Side-chain swaps in a minibinder modelled against HsaB

A phenylalanine, set in a strand with acidic residues nearby, was the most distinctive residue of the site examined here. It belonged to the target, HsaB, the reductase subunit of a flavin-dependent monooxygenase from Eubacteriales. Nothing was measured in a laboratory: the structures, and the verdict on each change, were computed predictions.

Target sequence: MSENNIRSAMNAMTHGVYVIGTHADEKYNLMTAAWLSQISGRPPMLMAAVSKSHYTAELLKASSKFSVSVLTKDQRDIALKCGSVSGRKKDKLAEVDVIFTEEELPFIKGAAACIICEVTSVKESADHCLFIAEAVRGQMFSGEALLYREKDFF

Starting binder, 70 residues long: RPLSPAEVARAERRMYRLKQIGLKYLKRKRYEAYRRYYESAKSLFRRRYEGHPELARAKDEVLAEMERQL

In silico complex, binder last:
């Protein structure tokens, strides 16, 4: 079995598609994430794996709060826009329809749900930081959640 | 509870930054999105800053500037 089969096998896993919204002082960012999962029910907790080199990892280390927009199947273009450009150069917020939560976090208008998270610990894998967080507020909206399969995002 | 001068400065920078981001909607000719962005920013400013008289001038100036662009 070749090394190519590992990546293909891992890409067969399905994921939701989310946008992580962050800010630290006046710096704001949105980042598409698929490596996000619930890890506790009581209290409700989740994890997000974010590349160590990504601007979002820097912002999350500086601030301990983030939003999760659960994208709908009609928001694939938003997932692509928020996944393709470094926020260091600015302003993914101007590429999509953004509203702000009470915590001053950017959130994708029209998402199926919004979850507000507070980071409780950070661990590292080889190339990602794993942010472990408690979900402290959540709101359901409407729409069917977007599923990630690599072939659909090409 | 009065804000320290450092807290005031940070809040003012955030307000001005949010205005700058709004201007980029306009540069991209995304006028309906700008209206929604403005309403969300206005709601945030009122909720976070209304109880702080030391921020009132900056809040009102930023919101008025953003509103003129509608």
């Amino acid at each position: 079995m070749s090394e190519n089969n590992i990546r293909s096998a891992m890409n067969a896993m399905t994921h939701g598609v989310y946008v992580i919204g962050t800010h630290a002082d006046e710096k704001y960012n949105l980042m598409t994430a698929a490596w996000l999962s619930q890890i506790s029910g009581r209290p409700p907790m989740l994890m997000a794996a974010v590349s160590k080199s990504h601007y979002t990892a820097e912002l999350l280390k500086a601030s301990s709060k983030f939003s999760v927009s659960v994208l709908t199947k009609d928001q694939r273009d938003i997932a692509l826009k928020c996944g393709s450009v470094s926020g260091r150069k600015k302003d993914k917020l101007a590429e999509v329809d953004v509203i702000f939560t009470e915590e001053e976090l950017p959130f994708i208008k029209g998402a199926a749900a919004c979850i507000i998270c507070e980071v409780t610990s950070v661990k590292e894998s080889a190339d990602h930081c794993l942010f472990i967080a408690e979900a402290v507020r959540g709101q359901m909206f409407s729409g069917e959640a977007l599923l990630y399969r690599e072939k659909d995002f090409f | 509870r009065p804000l320290s001068p450092a807290e005031v400065a940070r809040a003012e920078r955030r307000m001005y930054r949010l205005k700058q981001i709004g201007l980029k909607y306009l540069k991209r000719k995304r006028y309906e999105a700008y209206r929604r962005y403005y309403e969300s920013a206005k709601s945030l400013f009122r909720r976070r800053y209304e109880g702080h008289p030391e921020l009132a001038r900056a809040k009102d100036e930023v919101l008025a500037e953003m509103e003129r662009q509608l």

Each step was made on the best design so far. Residues below are the binder's unless assigned to the target.

The first step was Y25->K in helix 1. The tyrosine's partners were unknown, because the starting binder could not be placed reliably. The modelled interaction got stronger, and the swap was kept. K25 hydrogen-bonded to the backbone of target L93 and V96 and lay against target A94, suggesting that its flexible amine reached carbonyls a rigid ring could not.

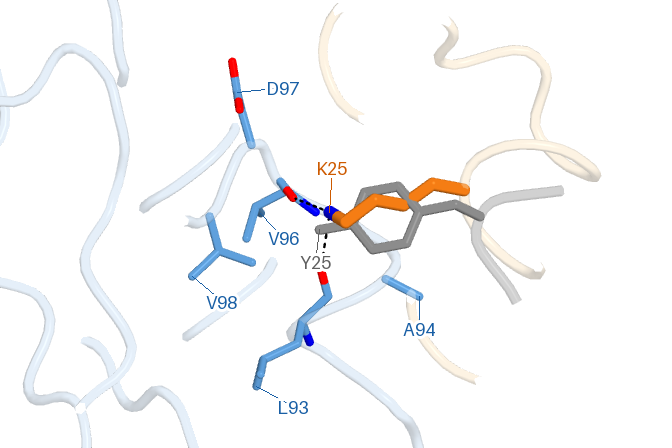
Y25->K beside target L93, A94 and V96, with the old side chain gray, the new one orange and target residues blue. The close-ups each come from a single predicted structure, whose polar contacts are dashed; the discussion ignores those that don't recur across predictions.

L44->D, in helix 2, replaced a leucine resting on target F100 and E104. The variant was predicted to bind far more weakly and was dropped. It had no dependable pose, probably because aspartate removed a nonpolar contact and brought negative charge near the target glutamate.

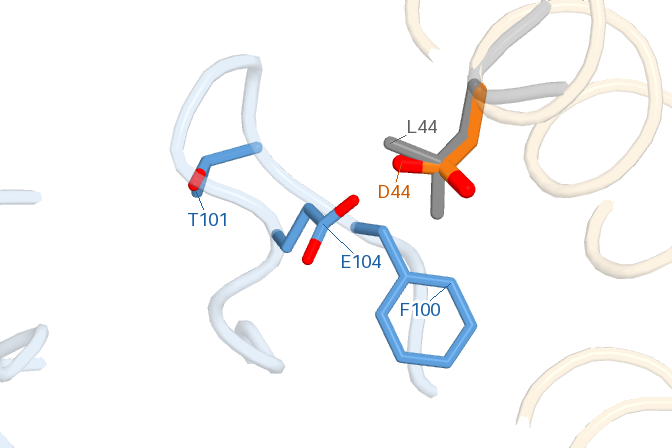
L44->D, overlaid on the earlier pose, near target F100, T101 and E104.

Y37->A removed a helix 2 ring that lay against target V98 and F100. The modelled interaction got much weaker, so tyrosine stayed. The binder's placement became uncertain; a methyl group was presumably too small to cover this hydrophobic patch.

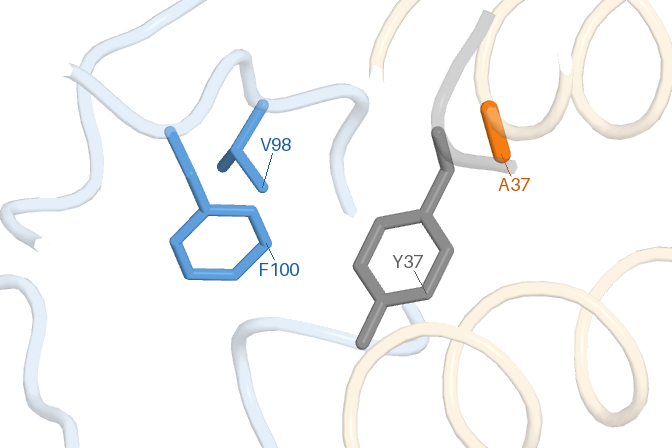
Y37->A beside target V98 and F100.

The fourth step was R14->T/R30->Y/S40->T/R47->E. R14, in helix 1, had hydrogen-bonded to target H23 and the D25 backbone and formed a salt bridge with target E104. Loop residue R30 had bonded to the target's E95 backbone and S40 to its F100 backbone, while R47 touched target E102. Predicted binding weakened greatly, and the set was discarded. No reliable pose remained. Losing arginines beside an acidic surface may have mattered, but no swap was isolated.

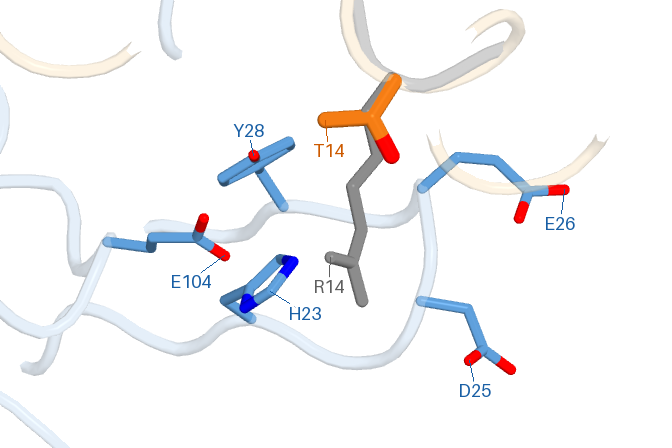
R14->T, overlaid on the earlier pose, near target H23, D25, E26 and E104.

R14->K/R36->E changed the same R14 together with a helix 2 arginine that paired with target D97 and touched target K109. This design was predicted to bind more weakly and was set aside. Its contacts could not be assigned. Repulsion between E36 and target D97 was plausible, as was a failure of lysine to reproduce the bonds of R14.

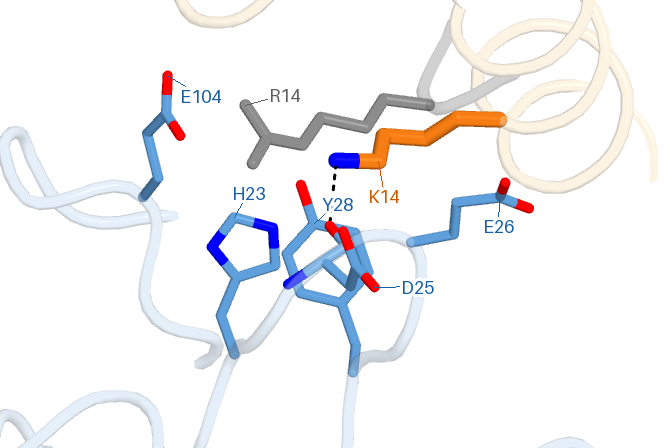
R14->K near target H23, D25, E26 and E104.

Next came K24->A/R30->D/R36->M/Y49->N. K24 and R36 had formed salt bridges with target D91 and D97 respectively, R30 had met target E95, and Y49 had grazed target E104. The modelled interaction became far weaker, and nothing was retained. The pose was unresolved, perhaps because the binder had shed so much positive charge opposite these carboxylates.

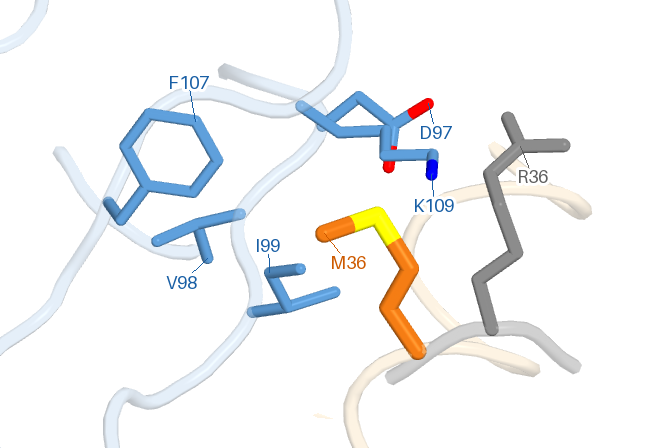
R36->M, overlaid on the earlier pose, near target D97 and K109.

S40->T/L44->F altered the serine beside target I99 and F100 and the leucine on target F100 and E104. Much weaker predicted binding ruled the pair out. The binder could no longer be placed with confidence. Both replacements were bulkier, so either might have crowded the target strand.

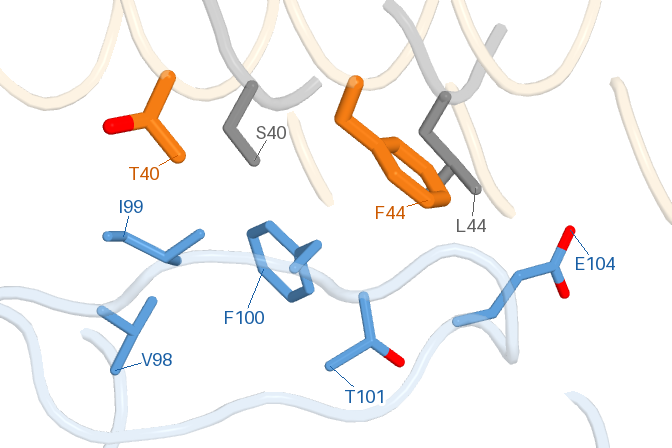
S40->T/L44->F beside target I99, F100 and E104.

R13->K/L44->Q exchanged an arginine paired with target E26, along with that same leucine. The variant was predicted to bind far more weakly and was abandoned. It lacked a trustworthy pose. A polar amide probably suited target F100 poorly, echoing the aspartate result, although the swap at 13 may have contributed.

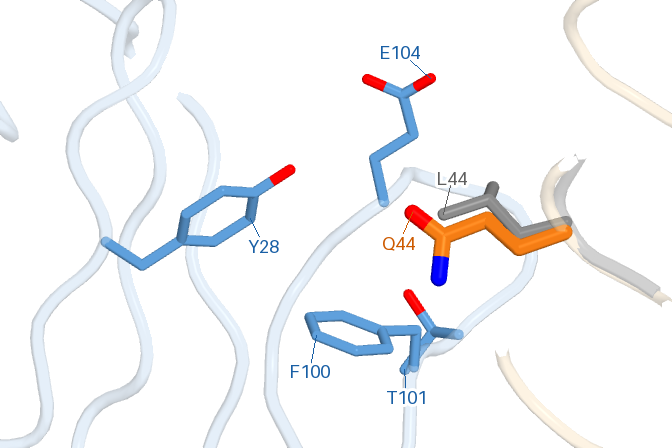
L44->Q, overlaid on the earlier pose, near target Y28, F100 and E104.

In R28->A/A33->S, the old arginine had made a salt bridge from helix 1 to target E95, and the old alanine had touched target D97 from helix 2. The modelled interaction got stronger, and both swaps were carried forward. A28 had no lasting target contact, and S33 only brushed target V96 and D97. Elsewhere, R17 settled against target E26 and R36 against target D97, while R14 lost its bond to target H23. The bridge from 28 was evidently dispensable, but the contacts did not clearly explain the gain.

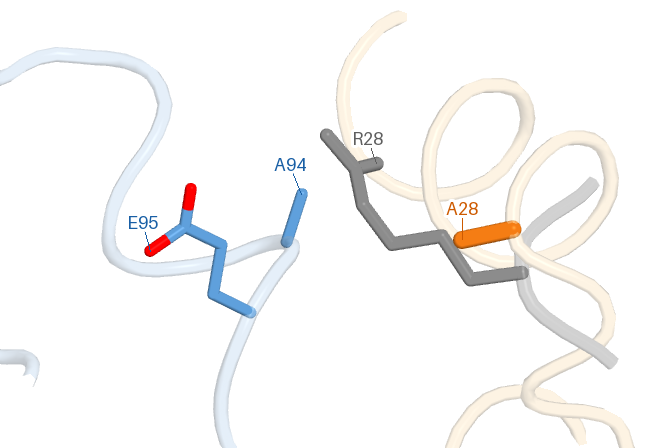
R28->A beside target A94 and E95.

R48->K/K59->L involved a helix 2 arginine that skimmed target E102, E103 and E104, and a helix 3 lysine with no stable target partner. The result was predicted to bind more tightly and became the best design so far. K48 formed a salt bridge with target E104 and A41 met target F100, though R36 lost its packing against target D97. The new bridge was a likely contributor, but the swaps were not separated.

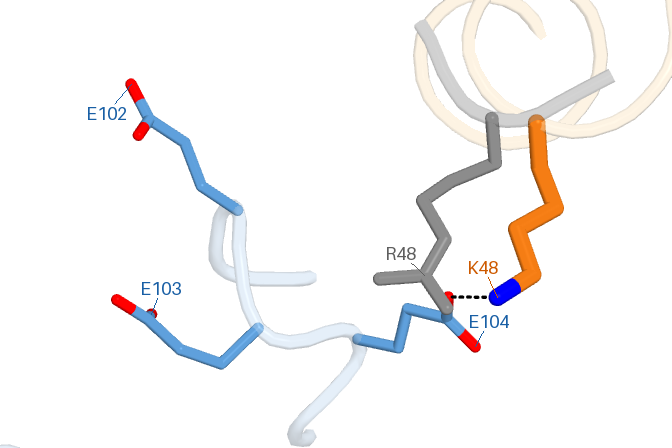
R48->K near target E102, E103 and E104.

The eleventh step, R14->Y/R30->K/Y37->M/L44->H, changed the arginine bonded to target D25 and E104, the arginine on target E95, and two residues lying against target F100. The modelled interaction weakened sharply, and the set was rejected. No credible placement emerged, possibly because a salt bridge and the hydrophobic patch were disturbed together.

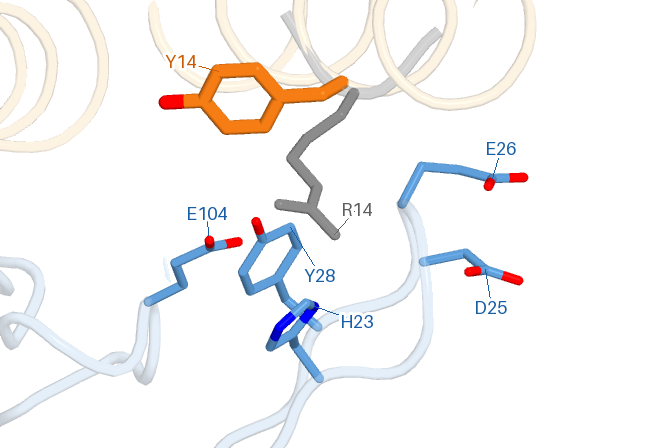
R14->Y, overlaid on the earlier pose, near target D25, Y28 and E104.

A11->I/K19->L/L23->Q/L44->V combined three helix 1 positions lacking steady target contacts with the leucine on target F100 and E104. Predicted binding tightened, and all four swaps were adopted. The helix 1 replacements stayed out of contact, while V44 lay against target F100 and T101. F45 now touched target E104 and Y49 hydrogen-bonded to it, whereas R17 and I21 lost their packing on target E26 and D91 respectively. A smaller, still nonpolar residue at 44 may have let helix 2 sit closer, though valine was never tested alone.

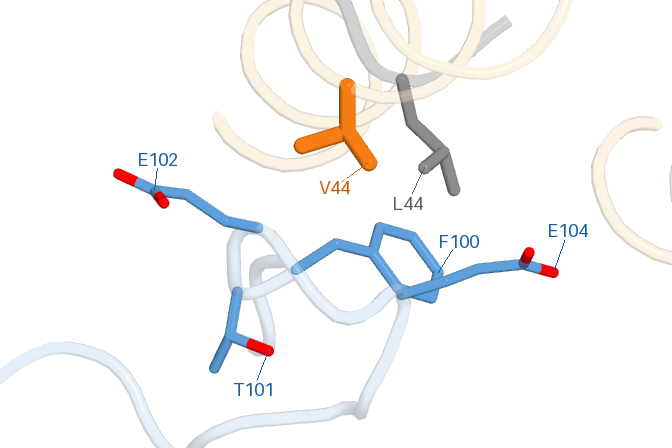
L44->V beside target F100, T101 and E104.

K48->A then shortened the lysine paired with target E104. The modelled interaction got weaker, so lysine remained. Alanine scarcely reached the glutamate, and a new salt bridge between R10 and target D25 apparently did not make up for the lost one.

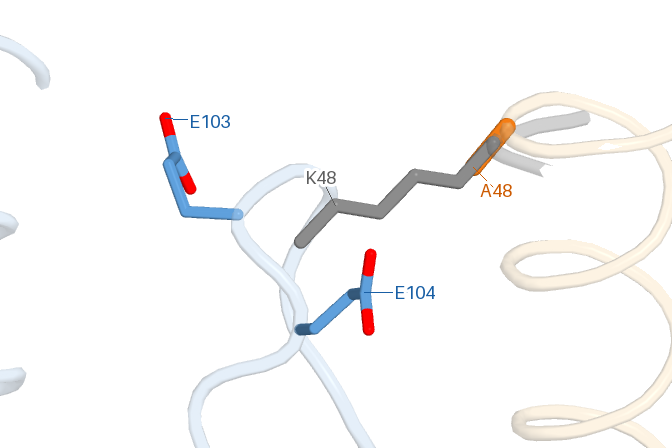
K48->A near target E103 and E104.

R30->K exchanged the loop arginine that rested on target E95, close to the positive charge of target K81. Predicted binding was essentially unchanged, and the swap was not taken up. K30 hydrogen-bonded to the target's E95 backbone but remained near the same like charge, so the two bases seemed interchangeable here.

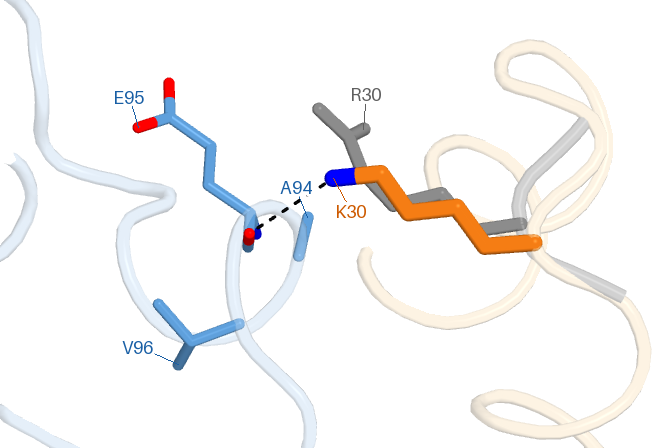
R30->K beside target A94, E95 and V96.

K29->G/R30->K/A41->V/Y49->A followed. Loop residue K29 had no steady target partner, R30 touched target E95, A41 touched target F100, and Y49 was bonded to target E104. The design was predicted to bind more tightly, and the whole set was kept. K30 bonded to the target's E95 backbone, V41 lay on target F100, and G29 and A49 made no lasting contact. R14, R17 and I21 gained packing on target E104, E26 and D91 respectively, while R14 lost its bond to target D25 and its contact with target Y28. Since R30->K alone had been neutral, fuller packing by valine or a more pliable loop were likelier explanations.

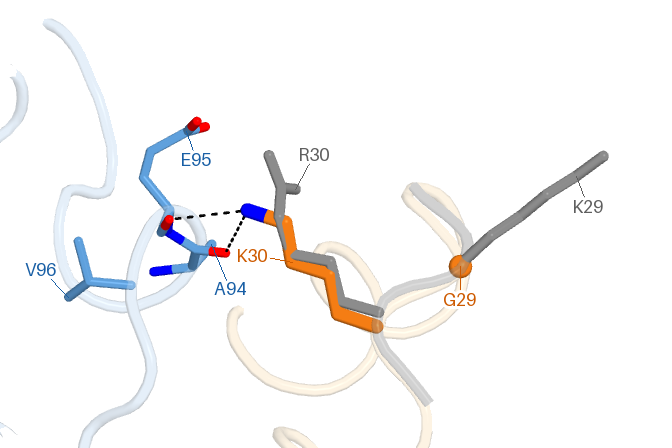
K29->G/R30->K near target A94, E95 and V96.

R17->K/R36->E/S40->L/F45->V replaced arginines paired with target D91 and D97, the serine bonded to the target's F100 backbone, and a ring resting on target E104. The modelled interaction got far weaker, and the swaps were discarded. The pose became unreliable. Charge reversal at 36 and extra bulk at 40 had both accompanied earlier losses, making them plausible but unproven causes.

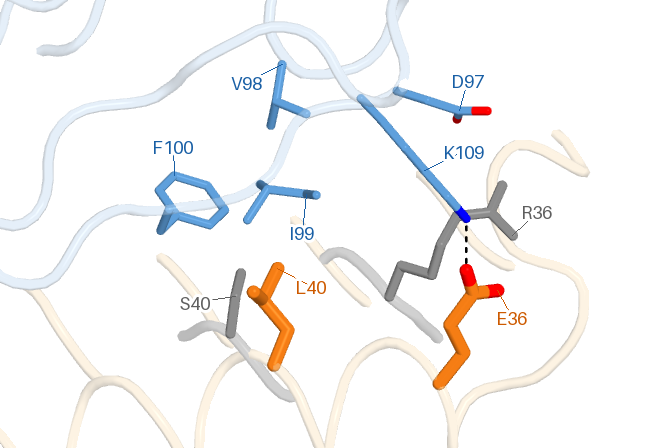
R36->E/S40->L near target D97, I99, F100 and K109.

The best design overall came from the fifteenth step and was predicted to bind far more tightly than the start. It carried A11->I/K19->L/L23->Q/Y25->K/R28->A/K29->G/R30->K/A33->S/A41->V/L44->V/R48->K/Y49->A/K59->L.

Final sequence: RPLSPAEVARIERRMYRLLQIGQKKLKAGKYESYRRYYESVKSVFRRKAEGHPELARALDEVLAEMERQL

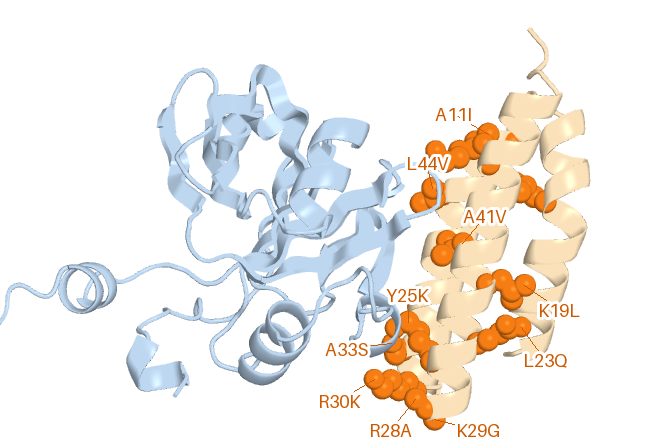
The final complex, with the target pale blue, the binder pale orange and side chains that differ from the start as orange spheres.

The predictions favored a nonpolar cluster around target F100, built from L18, Y37, V41 and V44. Position 37 did much better with tyrosine than with alanine, and position 44 suited an aliphatic side chain, leucine or valine. They also favored hydrogen bonds to the target backbone, from a lysine at 25 and probably from a small serine at 40. Around this core, basic residues met the target's acids: R14 and K48 paired with target E104, R17 and K24 with target D91, and R36 with target D97. Of these bridging residues, only K48 was tested alone. Position 30 accepted either arginine or lysine.

The clearest things to avoid, in the models, were aspartate at 44 and alanine at 37 or 48. Replacing R14 or R36, enlarging S40, and placing other polar or aromatic residues at 44 were also disfavored, although that evidence came only from combined swaps.